Designing a minibinder for a Ruthenibacterium lactatiformans peptidase domain

This site, on a peptidase S24/S26A/S26B/S26C domain-containing protein from Ruthenibacterium lactatiformans, poses a mixed chemical problem. Strand edges offer backbone hydrogen bonds, while nonpolar side chains lie among charged ones, so a partner must cover greasy surface without stranding polar groups.

Target sequence: MSEQKKWEDSFTRTMNLEMNSVTARADFLIPVDKSLEPFYSVDDIIMIQSQPDVFEGEQGMFLIDGKPFVKIRRKDHLESLQPHIPPVPLGPNVVCKGKVIGVVAPEWIESELKPLSTSGDEK

Starting binder, 89 residues: SLEEMLRERERMLRELERAARRAVREDSEESWTEYMDLFFDVADLNRRIYRERRRRRREEEEEEGEEEEEEEEEEGLVARVPVLPLFFQ

Predicted complex (target, then binder):
Amino acid sequence: MSEQKKWEDSFTRTMNLEMNSVTARADFLIPVDKSLEPFYSVDDIIMIQSQPDVFEGEQGMFLIDGKPFVKIRRKDHLESLQPHIPPVPLGPNVVCKGKVIGVVAPEWIESELKPLSTSGDEK
Amino acid sequence: SLEEMLRERERMLRELERAARRAVREDSEESWTEYMDLFFDVADLNRRIYRERRRRRREEEEEEGEEEEEEEEEEGLVARVPVLPLFFQ
Repeated sequence: MSEQKKWEDSFTRTMNLEMNSVTARADFLIPVDKSLEPFYSVDDIIMIQSQPDVFEGEQGMFLIDGKPFVKIRRKDHLESLQPHIPPVPLGPNVVCKGKVIGVVAPEWIESELKPLSTSGDEK
Repeated sequence: SLEEMLRERERMLRELERAARRAVREDSEESWTEYMDLFFDVADLNRRIYRERRRRRREEEEEEGEEEEEEEEEEGLVARVPVLPLFFQ
């Protein structure tokens, strides 16, 4: 019960980062899991800048049939970060939502994840 | 106004939470699409709120006659960034 509640609550969280020229471009974050190894380590948090396209060779966040994926843009398909996963052909079911612009440096993290409705950012 | 944007964010966060619970429970294309649309709407509203706060701070400093670089002012502020905790292979 508490594990299921904790999981569901994770979908409404934020992270407070030190403001700098990189974090100012981050529109949302994705915590890495083992499916993104060896490109990333578990516990890494990647930053996504919202944009409608990425160039060939860049990593992006894509919706495929409404579900979120992190993949590499190629000329006519999306390539998985894991070598055994088949490529996804580009088509109307594939929508780019942003570009991976880097990994959060641990020293930038000012507070742990918080629900979006709680914050000291109001004035 | 900033106050209107903050109230709008509160409403959207309640909707986002409901959509997240539905997406996890139902695990369907429709439910995930609804969640993701709301997630991006919240992220966009967060950007608008951030820009408005930065604009107001800049105006206050101009009234006080201070010169400023926006990046230096921003080092004392926090980037509050939404987290998308799940993705697929």

All structures and outcomes here are computed, and none is measured. Each variant is made from the reference, the best design so far, and compared with it.

The first variant swaps F to L at position 39 and F to Y at position 87. Binder F39 lies on target F28, and binder F87 sits among target I30, D33, L36 and V70. Predicted binding is much weaker. The leucine keeps its partner, but the tyrosine moves to target W7, perhaps because its hydroxyl suits the mostly nonpolar patch poorly.

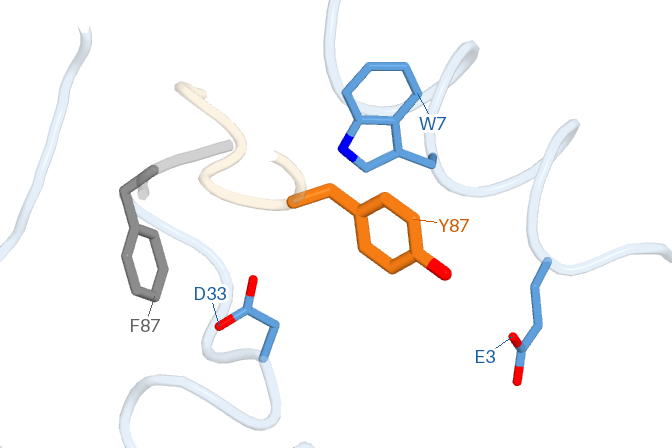
F to Y at position 87 near target W7 and D33, with the old binder overlaid on the new pose, the old side chain gray, the new orange and target residues blue. Here and below, any dashes link polar atoms that lie close in one sampled model; the text goes by what most predictions agree on, which may be fewer bonds.

Next come E to D at position 75, L to F at 84 and L to V at 86. Binder E75 has no steady partner, L84 touches target F28, I30 and P68, and L86 touches target F11. The combination is computed to be unfavorable. The new ring trades target F28 and I30 for M61, and the valine leaves F11 for P31 and D33. Either rearrangement could be costly.

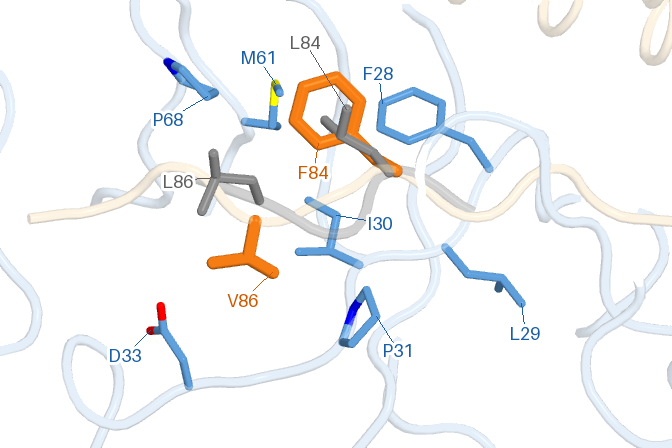
L to F at position 84 and L to V at 86, with target F28, I30, P31 and M61.

F to L at position 39 returns with L to I at 86, replacing residues that rest on target F28 and F11, respectively. Predicted binding is weaker. Target F28 stays in contact, but the isoleucine, which like valine branches near the backbone, meets P31 instead of F11. The lost aromatic contact may contribute.

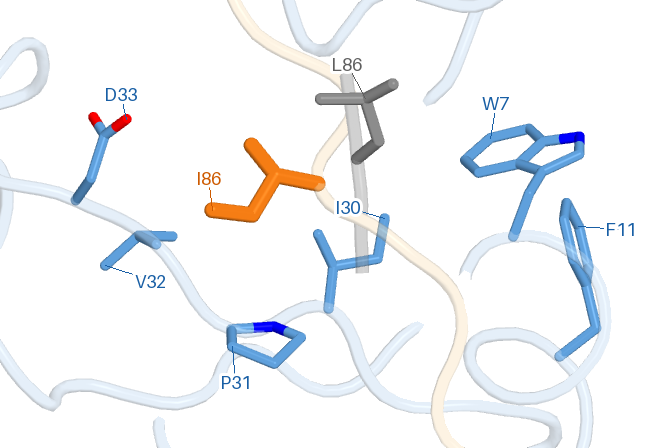
L to I at position 86, with target F11 and P31.

Another variant swaps L to M at position 16, which only grazes target F11 and L116, and L to P at 86, again replacing a partner of F11. This is computed to be strongly unfavorable. The methionine reaches target T12, while the proline merely brushes D33. Proline may also distort the loop, since binder L84 loses target F28.

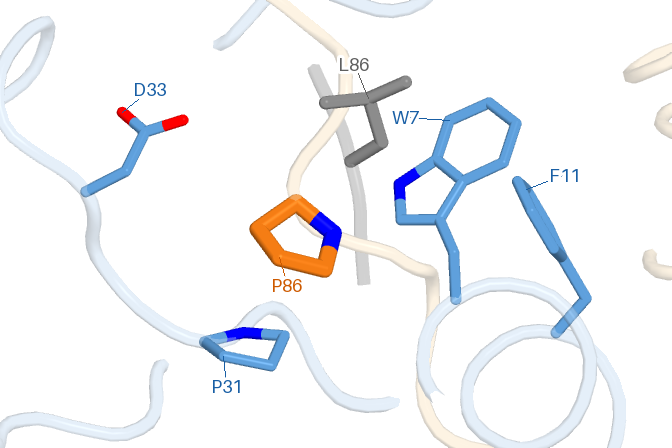
L to P at position 86, with target F11, P31 and D33.

In the binder's strand, A to S at position 79 accompanies V to A at 81. The old side chains touch target L17 and M19, and target L17, A26, F28 and L29, respectively. Predicted binding is about the same, and the reference stays. The alanine keeps only L29 as a packing partner, while the serine hydrogen-bonds to the backbone of target T23. Both backbone pairings survive, which may explain the tolerance.

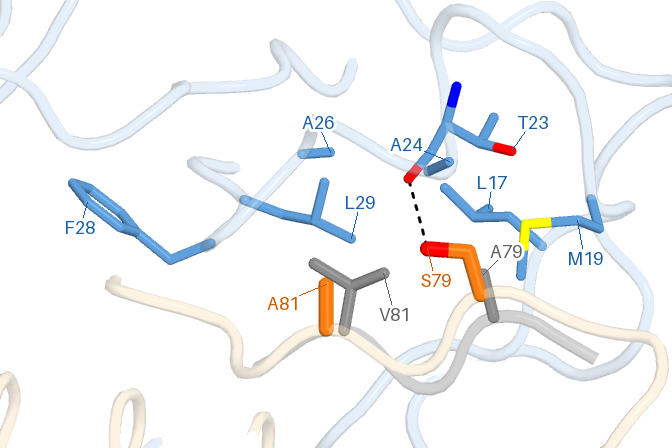
A to S at position 79 and V to A at 81, with target L17, T23, F28 and L29.

The following swaps are L to N at position 6, F to K at 39 and L to G at 86. The old residues brush target E122, lie on F28 and touch F11, respectively. Predicted binding is much weaker, and no reliable bound arrangement emerges. Placing a charge against an aromatic ring and loosening the loop are plausible liabilities, but cannot be separated.

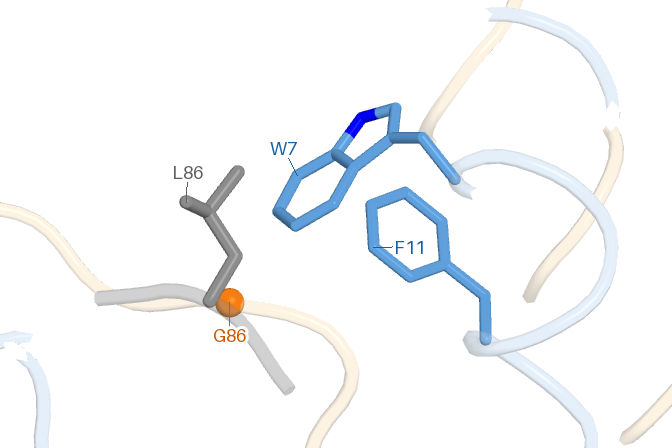
L to G at position 86, with target W7 and F11.

A to G at position 20 removes a methyl group from beside target F11, and E to M at 74 replaces an acid that skims target M19. Predicted binding is stronger, and this becomes the reference. The glycine hardly touches F11 and the methionine has no steady partner, so their own contacts do not explain the gain. Elsewhere, binder R21 meets target F11 and binder P85 meets target W7.

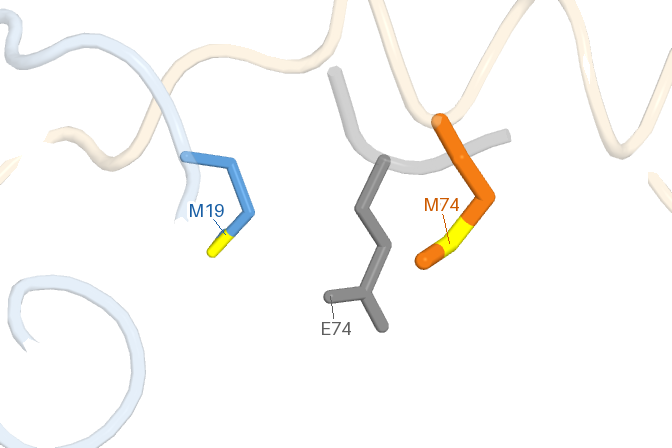
E to M at position 74, with target M19.

E to V at position 17 is then paired with V to T at 81. Binder E17 grazes target D9, F11 and T12, while binder V81 touches target L17, F28 and L29. The computed effect is neutral, and neither swap is kept. The new valine meets target E8. Threonine loses target L17 but keeps the backbone bond to M15, again suggesting that strand pairing matters more here than full packing.

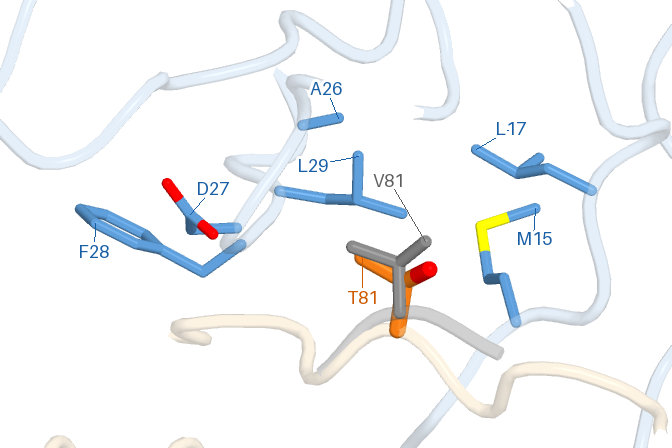
V to T at position 81, with target M15, L17, F28 and L29.

Two polar swaps follow, L to K at position 84 and F to Q at 87. The leucine touches target F28 and I30 and pairs with the backbone of L29, while the ring contacts target I30, D33, L36, P68 and V70. Predicted binding is weaker, and the pose shifts. Lysine finds no steady partner, glutamine touches target D33 and S35, and binder L77 and A79 lose their backbone bonds. The old nonpolar pair probably helps hold the strand in register.

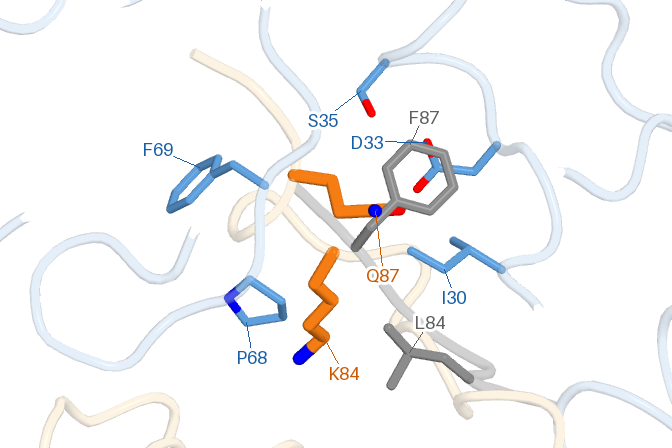
L to K at position 84 and F to Q at 87 near target I30, D33 and S35, with the old binder overlaid on the new pose.

Y to D at position 35, R to F at 47 and P to R at 82 come together. The old residues supply packing on target F11, a salt bridge to D27 and a backbone bond to L29, respectively. The set is computed to be highly unfavorable, leaving no trustworthy pose. Losing an aromatic contact and a charge pair at once may be responsible.

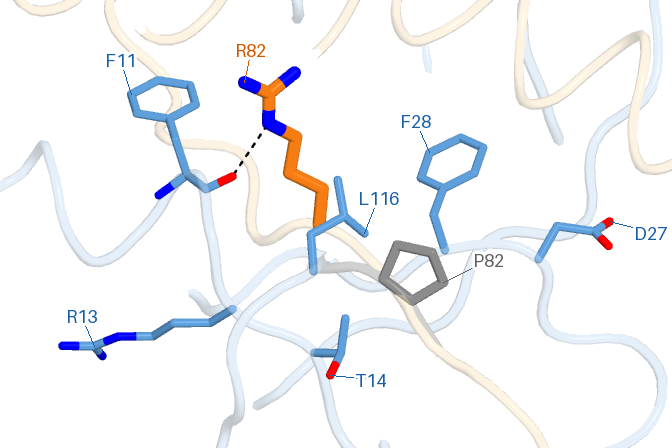
P to R at position 82, with target R13, D27 and F28.

The next variant swaps Y to F at position 50, V to I at 78 and P to L at 82. These residues touch target M19, N16 and the backbone of L29, respectively. The result is computed to be favorable, and all three enter the reference. Those contacts persist, and the isoleucine adds target E110. Better nonpolar coverage or a more relaxed strand may help, though no swap is isolated.

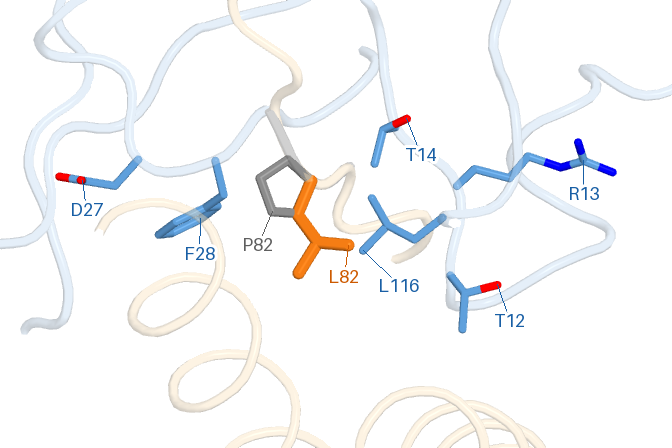
P to L at position 82, with target R13, T14 and F28.

L to I at position 77, whose residue touches target M19, joins F to A at 87 and F to G at 88. The first ring lies on target I30, D33, L36 and V70, and the second on K67, P68 and F69. Predicted binding is weaker. Isoleucine preserves its contacts, alanine takes over the backbone bond to target P68, and glycine makes only glancing contact. Lost aromatic packing is the likely cost.

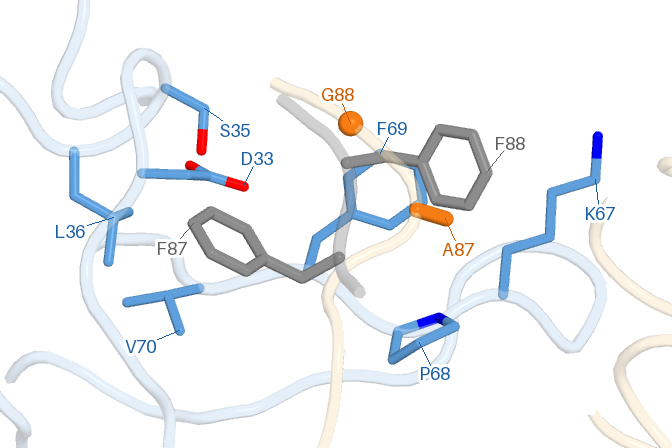
F to A at position 87 and F to G at 88, with target L36, P68, F69 and V70.

L to I at position 77, beside target M19, now appears with A to V at 43, which grazes target D27. Predicted binding is essentially unchanged, so the reference stands. Valine packs against target D27 and F28, and isoleucine still holds M19. This points to the missing rings as the cause of the preceding loss.

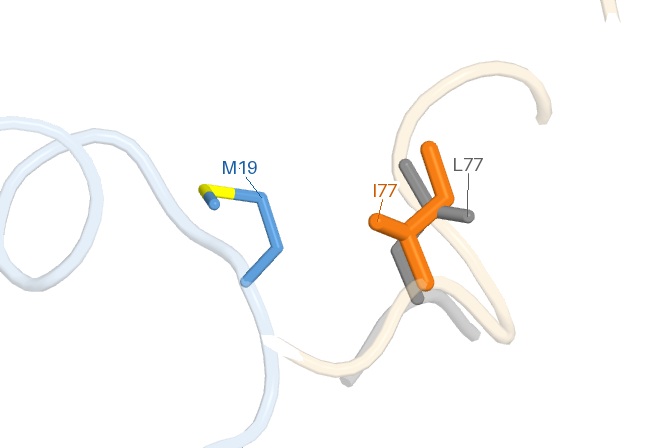
L to I at position 77, with target M19.

R to F at position 80 is combined with F to P at 87. The arginine hydrogen-bonds to target N16 and forms a salt bridge with D121, while the old ring occupies the patch around target I30 and L36. This is computed to be unfavorable. The new phenylalanine touches only target T14, and proline has no steady partner. Binder L86 moves onto the vacated patch, apparently without making up for the losses.

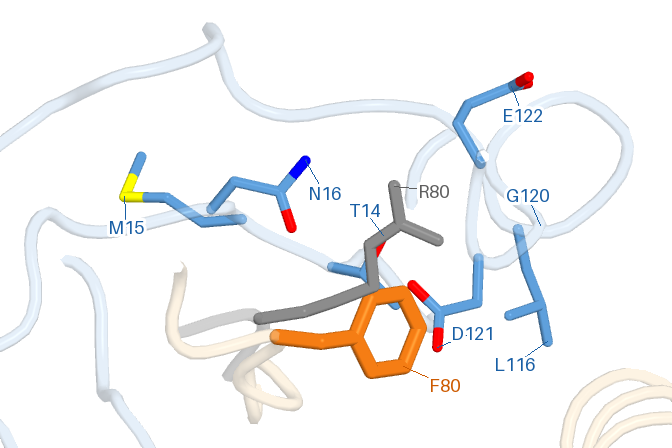
R to F at position 80, with target T14, N16 and D121.

R to M at position 53 replaces a salt-bridge partner of target E122, and M to L at 74 alters a residue that by now touches target M19. Predicted binding holds level, and the swaps are not retained. Methionine still rests on E122, while leucine has no steady contact. Both original interactions appear dispensable, perhaps because they are peripheral.

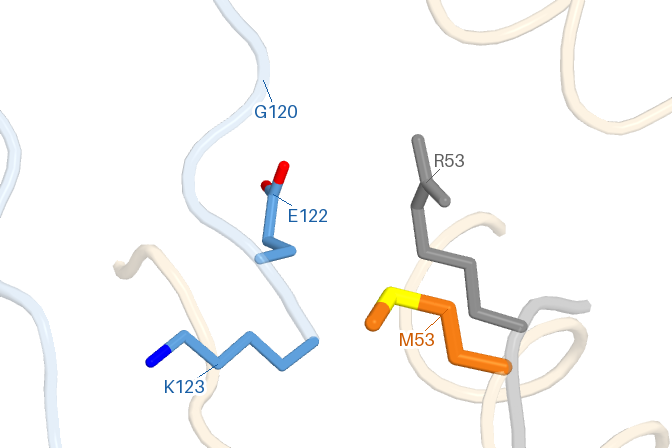
R to M at position 53, with target E122 and K123.

A to V at position 43, near target D27, is tried with F to A at 87 and F to G at 88, removing the rings around target L36 and F69. Predicted binding is weaker. Valine only brushes target D27 and F28, alanine bonds to the backbone of P68, and glycine bonds to S35. Binder L86 again moves onto target I30 and L36. Since the swaps at 43 and 77 were neutral together, the two rings are the likely common factor, though their shares remain unknown.

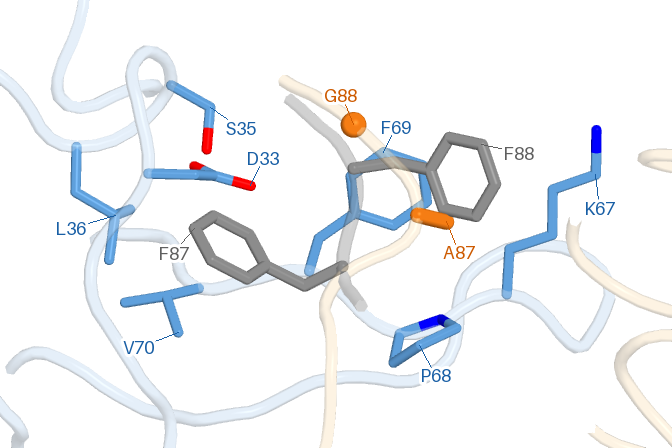
F to A at position 87 and F to G at 88, with target S35, L36, P68 and F69.

The best design carries G20, F50, M74, I78 and L82. Its predicted binding is much stronger than that of the starting binder, and its interface is modelled with confidence.

Final binder: SLEEMLRERERMLRELERAGRRAVREDSEESWTEYMDLFFDVADLNRRIFRERRRRRREEEEEEGEEEEEEEEMEGLIARVLVLPLFFQ

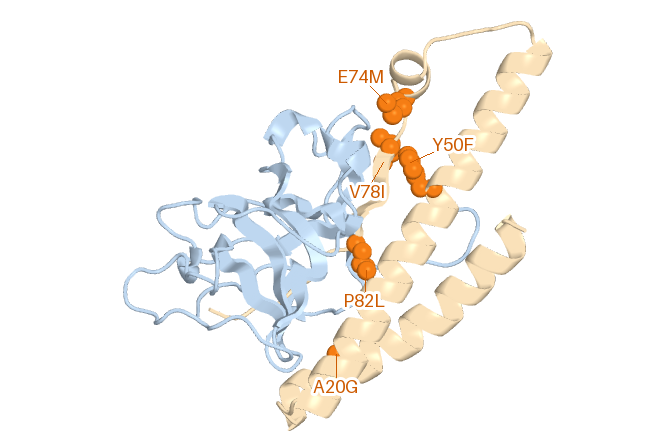
The final complex, with the target pale blue, the binder pale orange and side chains that differ from the start as orange spheres.

The predictions favor a binder whose positions 77 to 84 pair through their backbone with target R13, M15, L17, M19 and L29, with some freedom for small side chains at 79 and 81. They favor leucine at 84 against target F28 and I30, and phenylalanines at 87 and 88 over the surface around target L36, P68, F69 and V70. Leucine is the safest choice at 86, although it has no steady contact in the final model and was never changed alone.

On the helices, the preferred designs keep aromatics at 35, 39 and 50 against target F11, F28 and M19. Arginines at binder positions 47 and 80 meet target D27 and D121, and seem more worth preserving than the one at 53. The changes to avoid, on these predictions, are polar residues on the nonpolar patches, proline or glycine at 86, and removal of the paired rings at the binder's tail.